# Substitutions in a minibinder against a SARP family activator

The target was a DNA-binding SARP family transcriptional activator from Catenuloplanes, and the binder was a 63-residue minibinder.

Target sequence: MTDALEFGVLEFGVLGPLRMWPPGADATLTAPRLRGLLTLLLVEAEPVPAGQAAAACGGRGTAGPVHVAIHRLRRWLGEHGGPRLDLTPAGYRLDVPVEAVDVGRFRRLVADGRARRDTGTLIEALELWRGPVAADAPHTLRQRYAVRTLDRVRREVTTEVAAACLADGTAHRSLPLVERMAESAPLDELAQSLRALTLAACGLQAEALDVIARTTRLLAEELGVDAGAHLAEARLRVLRQDFAVGQLPLISHMA

Starting binder: DDEERIERIIAFLAQVAGDPFLLESLLDEVAEDWQDGNVPSLDEVRDFYRMLKRADDEDDDDD

Computed backbone of the complex, before any changes:
Amino acid sequence: MTDALEFGVLEFGVLGPLRMWPPGADATLTAPRLRGLLTLLLVEAEPVPAGQAAAACGGRGTAGPVHVAIHRLRRWLGEHGGPRLDLTPAGYRLDVPVEAVDVGRFRRLVADGRARRDTGTLIEALELWRGPVAADAPHTLRQRYAVRTLDRVRREVTTEVAAACLADGTAHRSLPLVERMAESAPLDELAQSLRALTLAACGLQAEALDVIARTTRLLAEELGVDAGAHLAEARLRVLRQDFAVGQLPLISHMA
Amino acid sequence: DDEERIERIIAFLAQVAGDPFLLESLLDEVAEDWQDGNVPSLDEVRDFYRMLKRADDEDDDDD
Repeated sequence: MTDALEFGVLEFGVLGPLRMWPPGADATLTAPRLRGLLTLLLVEAEPVPAGQAAAACGGRGTAGPVHVAIHRLRRWLGEHGGPRLDLTPAGYRLDVPVEAVDVGRFRRLVADGRARRDTGTLIEALELWRGPVAADAPHTLRQRYAVRTLDRVRREVTTEVAAACLADGTAHRSLPLVERMAESAPLDELAQSLRALTLAACGLQAEALDVIARTTRLLAEELGVDAGAHLAEARLRVLRQDFAVGQLPLISHMA
Repeated sequence: DDEERIERIIAFLAQVAGDPFLLESLLDEVAEDWQDGNVPSLDEVRDFYRMLKRADDEDDDDD
């Protein structure tokens, strides 16, 4: 019954490797240049000038093929019921509904969850993520400000959720999200501190202390530095079993 | 004479208008060049058309 209302409109995901739904379409866009170009157009909120698209196509030092890539992507989109790819005075842009892209859904859920102070809505936003933004894209695309900003917002929201769950005694709700964030950032003292606090709040104090010890060793071995204030504070709180603290260091970054 | 160049380009585009995707791509190229202050020659437009046709005829050009 309701399936008759699901149109053949493509949906896109870039909160992880590039994915498209329904999956039949995903299987037919295999050219790395076209996948990179599509990913760039999906992560950027502003039109993309032709001269900036070359790095996203994975090509070295040539802007000439970008017009061919645009033409081929435009044809592929037309053949698969995808959005229009338009040239504006400021560059190329996909005319795609915000809710058809996981980035758009993520941003809406974060805005809603923050406005209502609803931890459950923030958790729903984080569950859209399947990995680092544009995980299968060329390194140069993944270095773009838009991509790094999304990764930063993910960490900020994860910290907000972790803090809320620690404060109300429901740390088990945040543990999977905090673990995924911390796994991607082994040298990030704030991420590992949140991991340790969350583990300890779940009753896993020995594992929490092990996280702190491993991170301290890794900082010394890889960077030649001692543990900083975040990790030292987390260690004290784990030893004291003091997890109901309202102020986490990353929260001041959110103003 | 940019007006004469444009008229010749339009005549060529009308001859190849049977493929709306090719037409849109050719129009984009002319518009970009015009924004840069250079109306392209007909030969440049024809060369771009041939490049696009070649790309369309190939299944895999990103190996």

The site centered on a target helix carrying H67, V68, H71, R72, R74 and R75. Beside it lay strand residues L85, D86, L87 and Y92, loop residues R84 and P89, and A50 from another helix. The binder approached mainly with its second and third helices.

All structures and outcomes here came from computation, not measurement. Each design was made from, and compared with, the best one so far, called the working design.

## 1. Positions 22 and 48

Carrying L to V at position 22 and F to D at position 48, the binder was predicted to bind more weakly than the starting design, which was retained. Binder L22 had rested on target H71, and binder F48 on target H67. The variant had no reliable pose. Shortening one hydrophobic side chain and replacing the other with a charge may have removed support from both histidines.

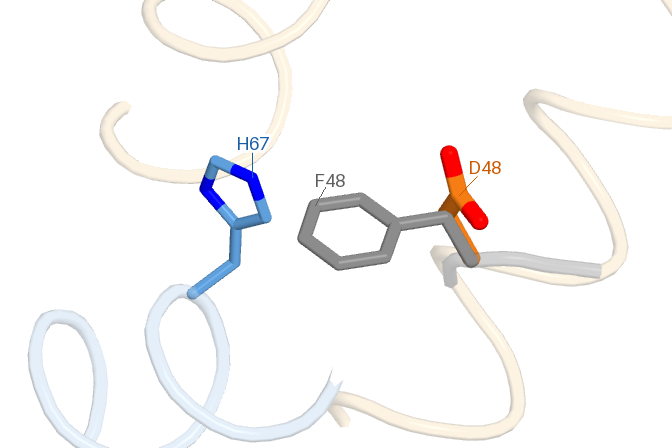
F to D at position 48, laid onto the earlier pose near target H67, with the old side chain gray, the new one orange and target residues blue. Dashes in these pictures mark polar contacts in a single prediction; the description keeps to bonds found in a majority of the models.

## 2. Positions 32 and 55

For E to A at position 32 with A to M at position 55, the computed result was weaker binding, and neither was kept. In helix 2, E32 had lain against target L87 and hydrogen-bonded to Y92, while A55 in helix 3 grazed target V68 and R72. No dependable pose emerged, so lost reach at 32 could not be separated from added bulk at 55.

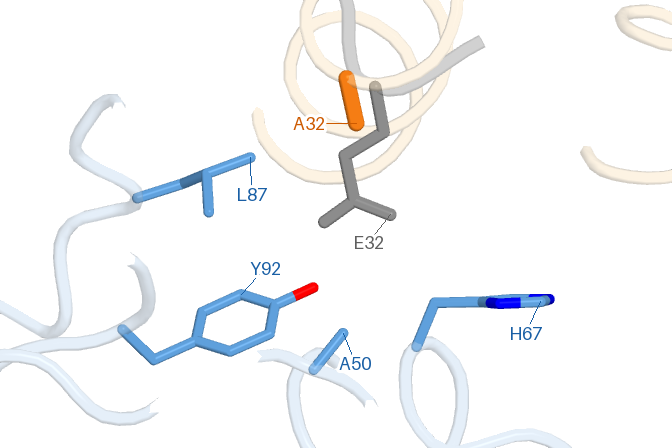
E to A at position 32, with target A50, H67, L87 and Y92.

## 3. Position 28

D to S at position 28 weakened predicted binding and was dropped. Binder D28 had formed a salt bridge with target R74 and leaned on L87. The variant could not be placed with confidence. Serine lacks the negative charge, so this single substitution suggested that the salt bridge helped anchor helix 2.

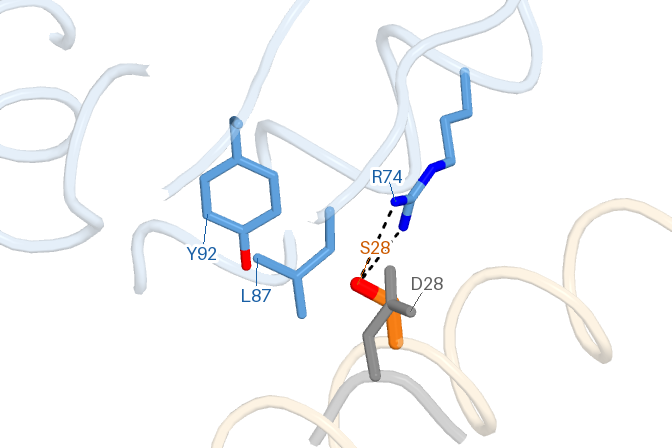
D to S at position 28, with target R74, L87 and Y92.

## 4. Position 25

Owing to S to T at position 25, the modelled complex weakened, and the starting design stayed. Binder S25 had sat against target H71 and hydrogen-bonded to it. Threonine keeps the hydroxyl and adds a methyl group, which may have fitted poorly among these neighbors, but the pose was too uncertain to tell.

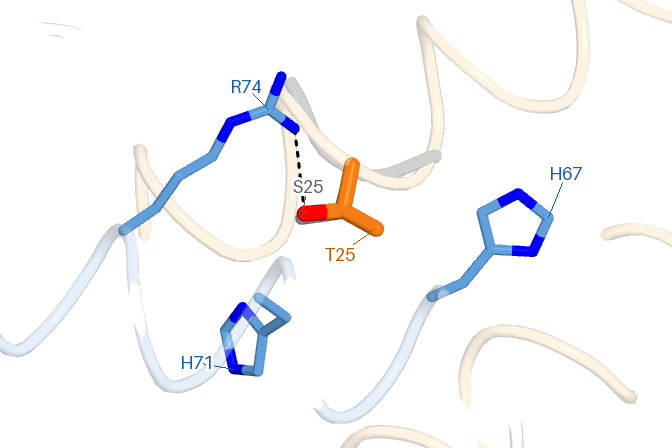
S to T at position 25, with target H67, H71 and R74.

## 5. Positions 21, 24 and 48

Here is what F to L at position 21, E to Q at position 24 and F to L at position 48 did: they raised predicted affinity, giving a new working design.

Binder E24 had formed salt bridges with target R74 and R84, but sat near the like-charged D86. Neutral Q24 still lay against R74 and hydrogen-bonded to D86 and the L85 backbone, plausibly replacing repulsion with attraction. Binder L21 kept target R74 and R75 while losing G78, and L48 kept target H67. Binder D56 stopped packing against H71. No substitution could be credited alone.

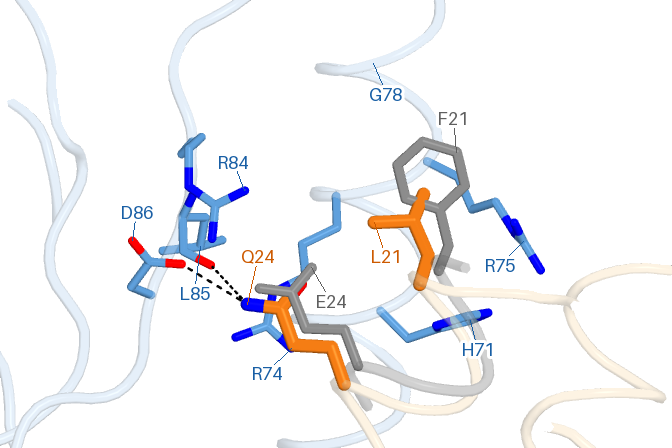
E to Q at position 24 and F to L at position 21, with target residues including R74, R75, R84, L85 and D86.

## 6. Positions 22 and 25

The variant with L to I at position 22 and S to T at position 25 was expected to bind more strongly, and became the working design. Binder I22 only brushed target H71 and R75. T25 exchanged serine's H71 contacts for packing on target H67 and a hydrogen bond to R74, and binder D56 settled against H71 again. Threonine had fared worse alone in design 4, so its effect apparently depended on the surrounding residues.

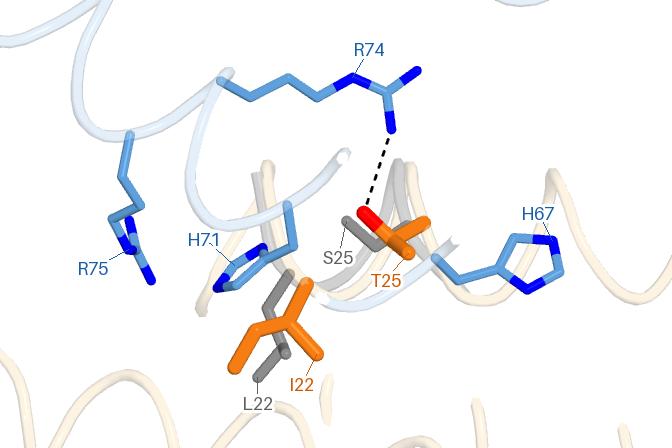
S to T at position 25 and L to I at position 22, with target H67, H71, R74 and R75.

## 7. Position 51

With M to Q at position 51, the binder was predicted to bind more tightly, and the substitution was carried forward. In helix 3, M51 had rested on target P65 and V68, whereas Q51 scarcely reached V68. The contacts did not explain the gain.

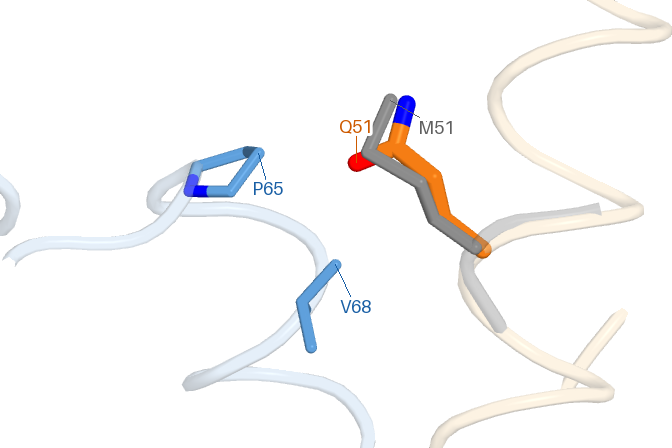
M to Q at position 51, with target P65 and V68.

## 8. Positions 19, 31 and 56

For D to E at position 19, A to E at position 31 and D to H at position 56, the computed result was much weaker binding, and all were discarded.

Binder D19, in a loop, and D56, in helix 3, had both formed salt bridges with target R75. E19 made no lasting contact. H56 lay against R75 with a backbone hydrogen bond, but lost target H71. Binder L21 also left R74. New contacts from binder E31 to target L87 and from D28 to Y92 apparently could not offset losing both salt bridges.

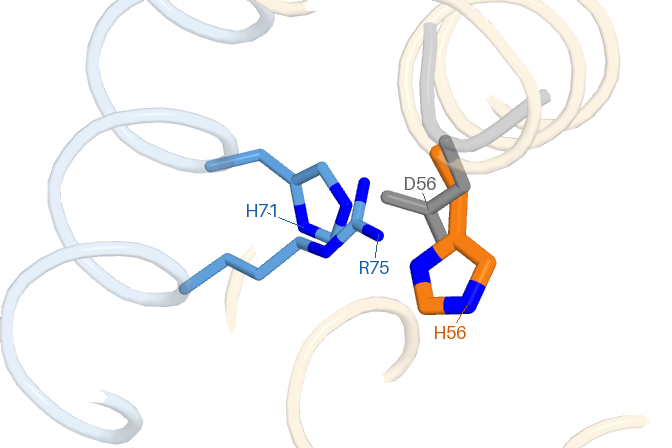
D to H at position 56, with target H71 and R75.

## 9. Positions 28 and 48

D to Y at position 28 with L to T at position 48 sharply weakened predicted binding, leaving the working design unchanged. No trustworthy pose was found. Tyrosine could not supply the charge that paired with target R74, and threonine offered less hydrophobic surface for target H67. Either loss might have mattered, echoing designs 3 and 1.

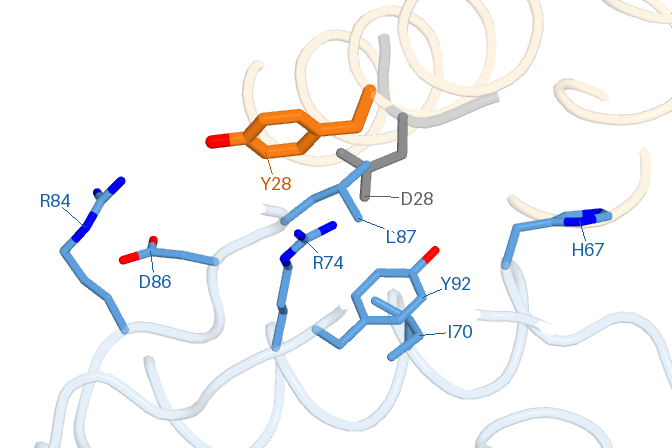
D to Y at position 28, with target residues including R74, L87 and Y92.

## 10. Positions 29, 32 and 52

Owing to E to H at position 29, E to W at position 32 and L to S at position 52, the modelled complex weakened, and none was kept.

Binder H29 still met target H67. W32 spread over target P49, A50, L87 and G91 but gave up hydrogen bonds to H67 and Y92, while the small S52 kept target H71 and lost V68. Binder T25 switched its hydrogen bond from R74 to H71, and Q24 lost its bond to the L85 backbone. Tryptophan's bulk may have displaced helix 2.

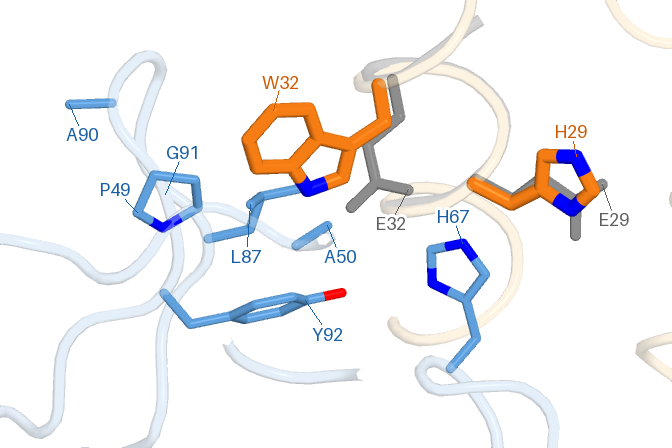
E to W at position 32 and E to H at position 29, with target residues including A50, H67, L87 and Y92.

## 11. Positions 32 and 51

Here is what E to D at position 32 and Q to H at position 51 did: they greatly lowered predicted affinity, and both were dropped. The shorter D32 still hydrogen-bonded to target H67 and Y92, but rested on H67 instead of L87. Binder H51, like glutamine, only grazed target V68, and binder D59 lost a salt bridge with target R72. Those two hydrogen bonds were seemingly not enough.

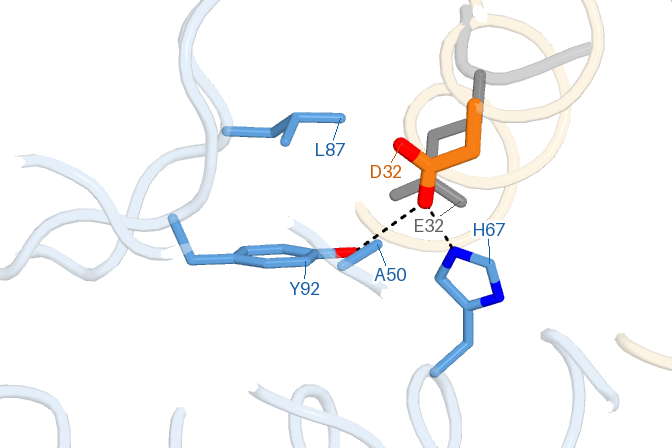
E to D at position 32, with target A50, H67, L87 and Y92.

## 12. Positions 32 and 60

The variant with E to L at position 32 and D to S at position 60 was expected to bind more strongly, and became the working design. Binder L32 gave up the hydrogen bonds to target H67 and Y92 and nestled against A50 and L87, a nonpolar pair suited to leucine. Position 60 made no persistent contact either way, making leucine the likelier cause, though it was not tested alone.

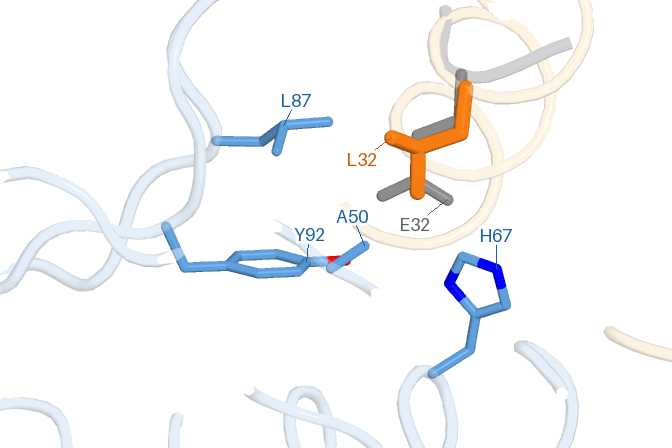
E to L at position 32, with target A50, H67, L87 and Y92.

## 13. Positions 22 and 32

Carrying I to Q at position 22 and L to Y at position 32, the binder was predicted to bind far more weakly, and the pair was set aside. Binder Q22 gained packing on target H71, and T25 a hydrogen bond to it. However, Y32 kept target A50 but lost L87, and binder Q24 lost its bond to the L85 backbone. As with tryptophan, a large ring may have shifted the helix.

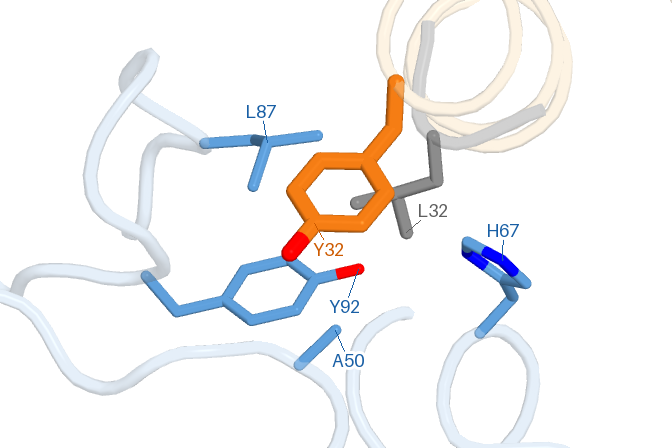
L to Y at position 32, with target A50, H67, L87 and Y92.

## 14. Positions 51 and 52

For Q to H at position 51 with L to I at position 52, the computed result was weaker binding, so the working design stood. Binder H51 again only skimmed target V68. Leucine at 52 had spanned target V68 and H71, but isoleucine, which branches nearer the backbone, reached only H71. Losing V68 may have outweighed a new hydrogen bond from binder T25 to H71.

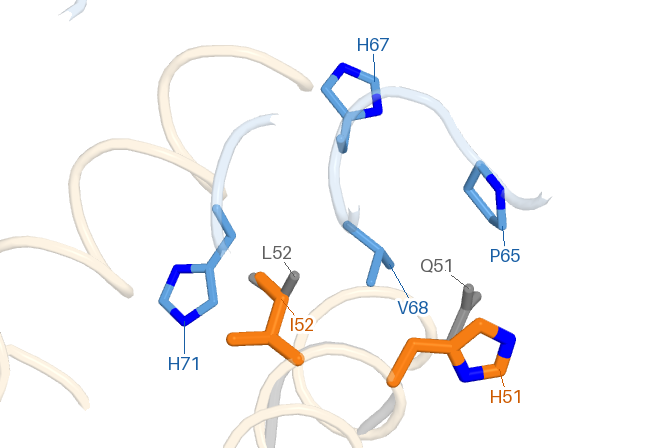
L to I at position 52 and Q to H at position 51, with target P65, H67, V68 and H71.

## 15. Positions 24 and 25

Q to A at position 24 with T to D at position 25 greatly weakened predicted binding, and neither was retained. The variant had no credible pose. Alanine could not make glutamine's hydrogen bonds to target L85 and D86, and aspartate put a charge where threonine had fitted against target H67 and bonded to R74. Either could have been responsible.

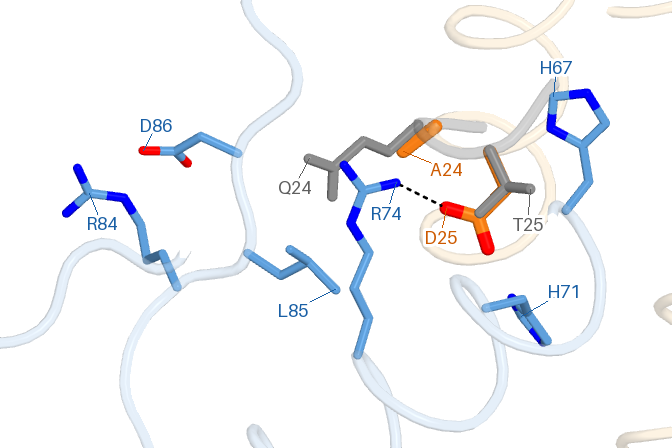
T to D at position 25 and Q to A at position 24, with target residues including H67, R74, L85 and D86.

## 16. Positions 24 and 35

Owing to Q to E at position 24 and Q to K at position 35, the modelled complex weakened, and both were discarded. Binder K35 hydrogen-bonded to the backbone of target P89, which glutamine had hardly reached. E24 regained salt bridges with target R74 and R84, but lost both hydrogen bonds and again faced the negative D86. Together with design 5, this suggested that a neutral amide suited the spot better.

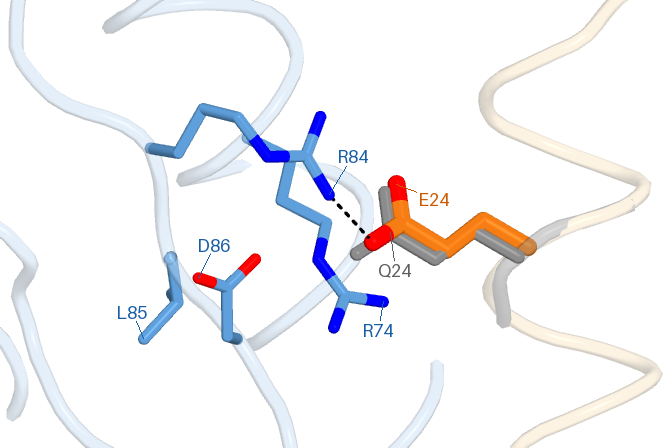
Q to E at position 24, with target R74, R84, L85 and D86.

## 17. Positions 29 and 57

Here is what E to F at position 29 and D to A at position 57 did: they raised predicted affinity, and both were kept. Binder F29 lost glutamate's hydrogen bond to target H67 but stayed against it, perhaps benefiting from contact between aromatic rings. Position 57 had no stable contact before or after, although an effect from removing its charge could not be excluded.

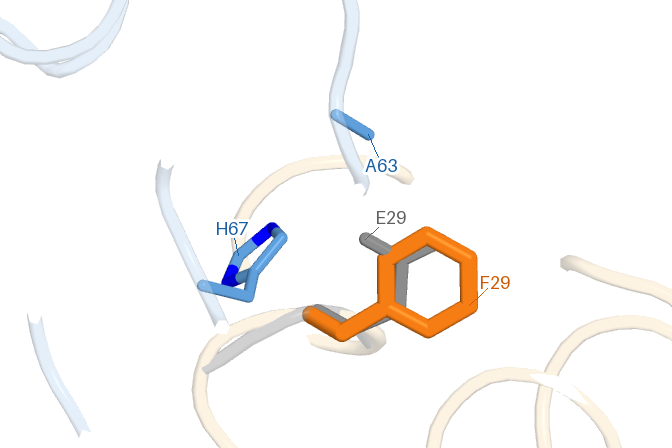
E to F at position 29, with target A63 and H67.

## The resulting binder

Design 17 was the best overall, with a confidently modelled interface and much stronger predicted binding than the start. It combined the substitutions from designs 5, 6, 7, 12 and 17.

Final binder: DDEERIERIIAFLAQVAGDPLILQTLLDFVALDWQDGNVPSLDEVRDLYRQLKRADAEDSDDD

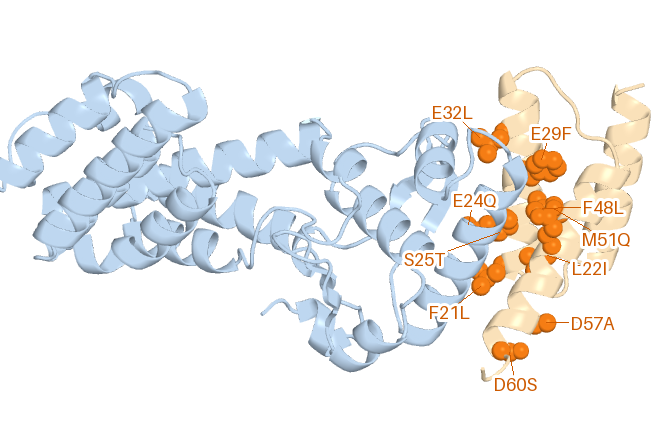
The final complex, with the target pale blue, the binder pale orange and side chains that differ from the start as orange spheres.

## What this target wants from a binder

The predictions favored aspartates facing the target's arginines: binder D28 at R74, D19 and D56 at R75, and D59 at R72. Near target D86, they preferred neutral glutamine at binder position 24.

Elsewhere they favored well-fitted hydrophobic side chains: binder L32 on target A50 and L87, F29 and L48 on H67, L52 across V68 and H71, I22 on H71, and L21 along R74 and R75. Threonine suited position 25 only in the altered background, and glutamine beat methionine at 51 despite little contact.

The predictions disfavored removing the charge at 28 or 56, small polar residues at 48, large rings or short side chains at 32, and replacements at 52 that lost target V68. Most of these substitutions came in combinations, so their individual effects remained inferences.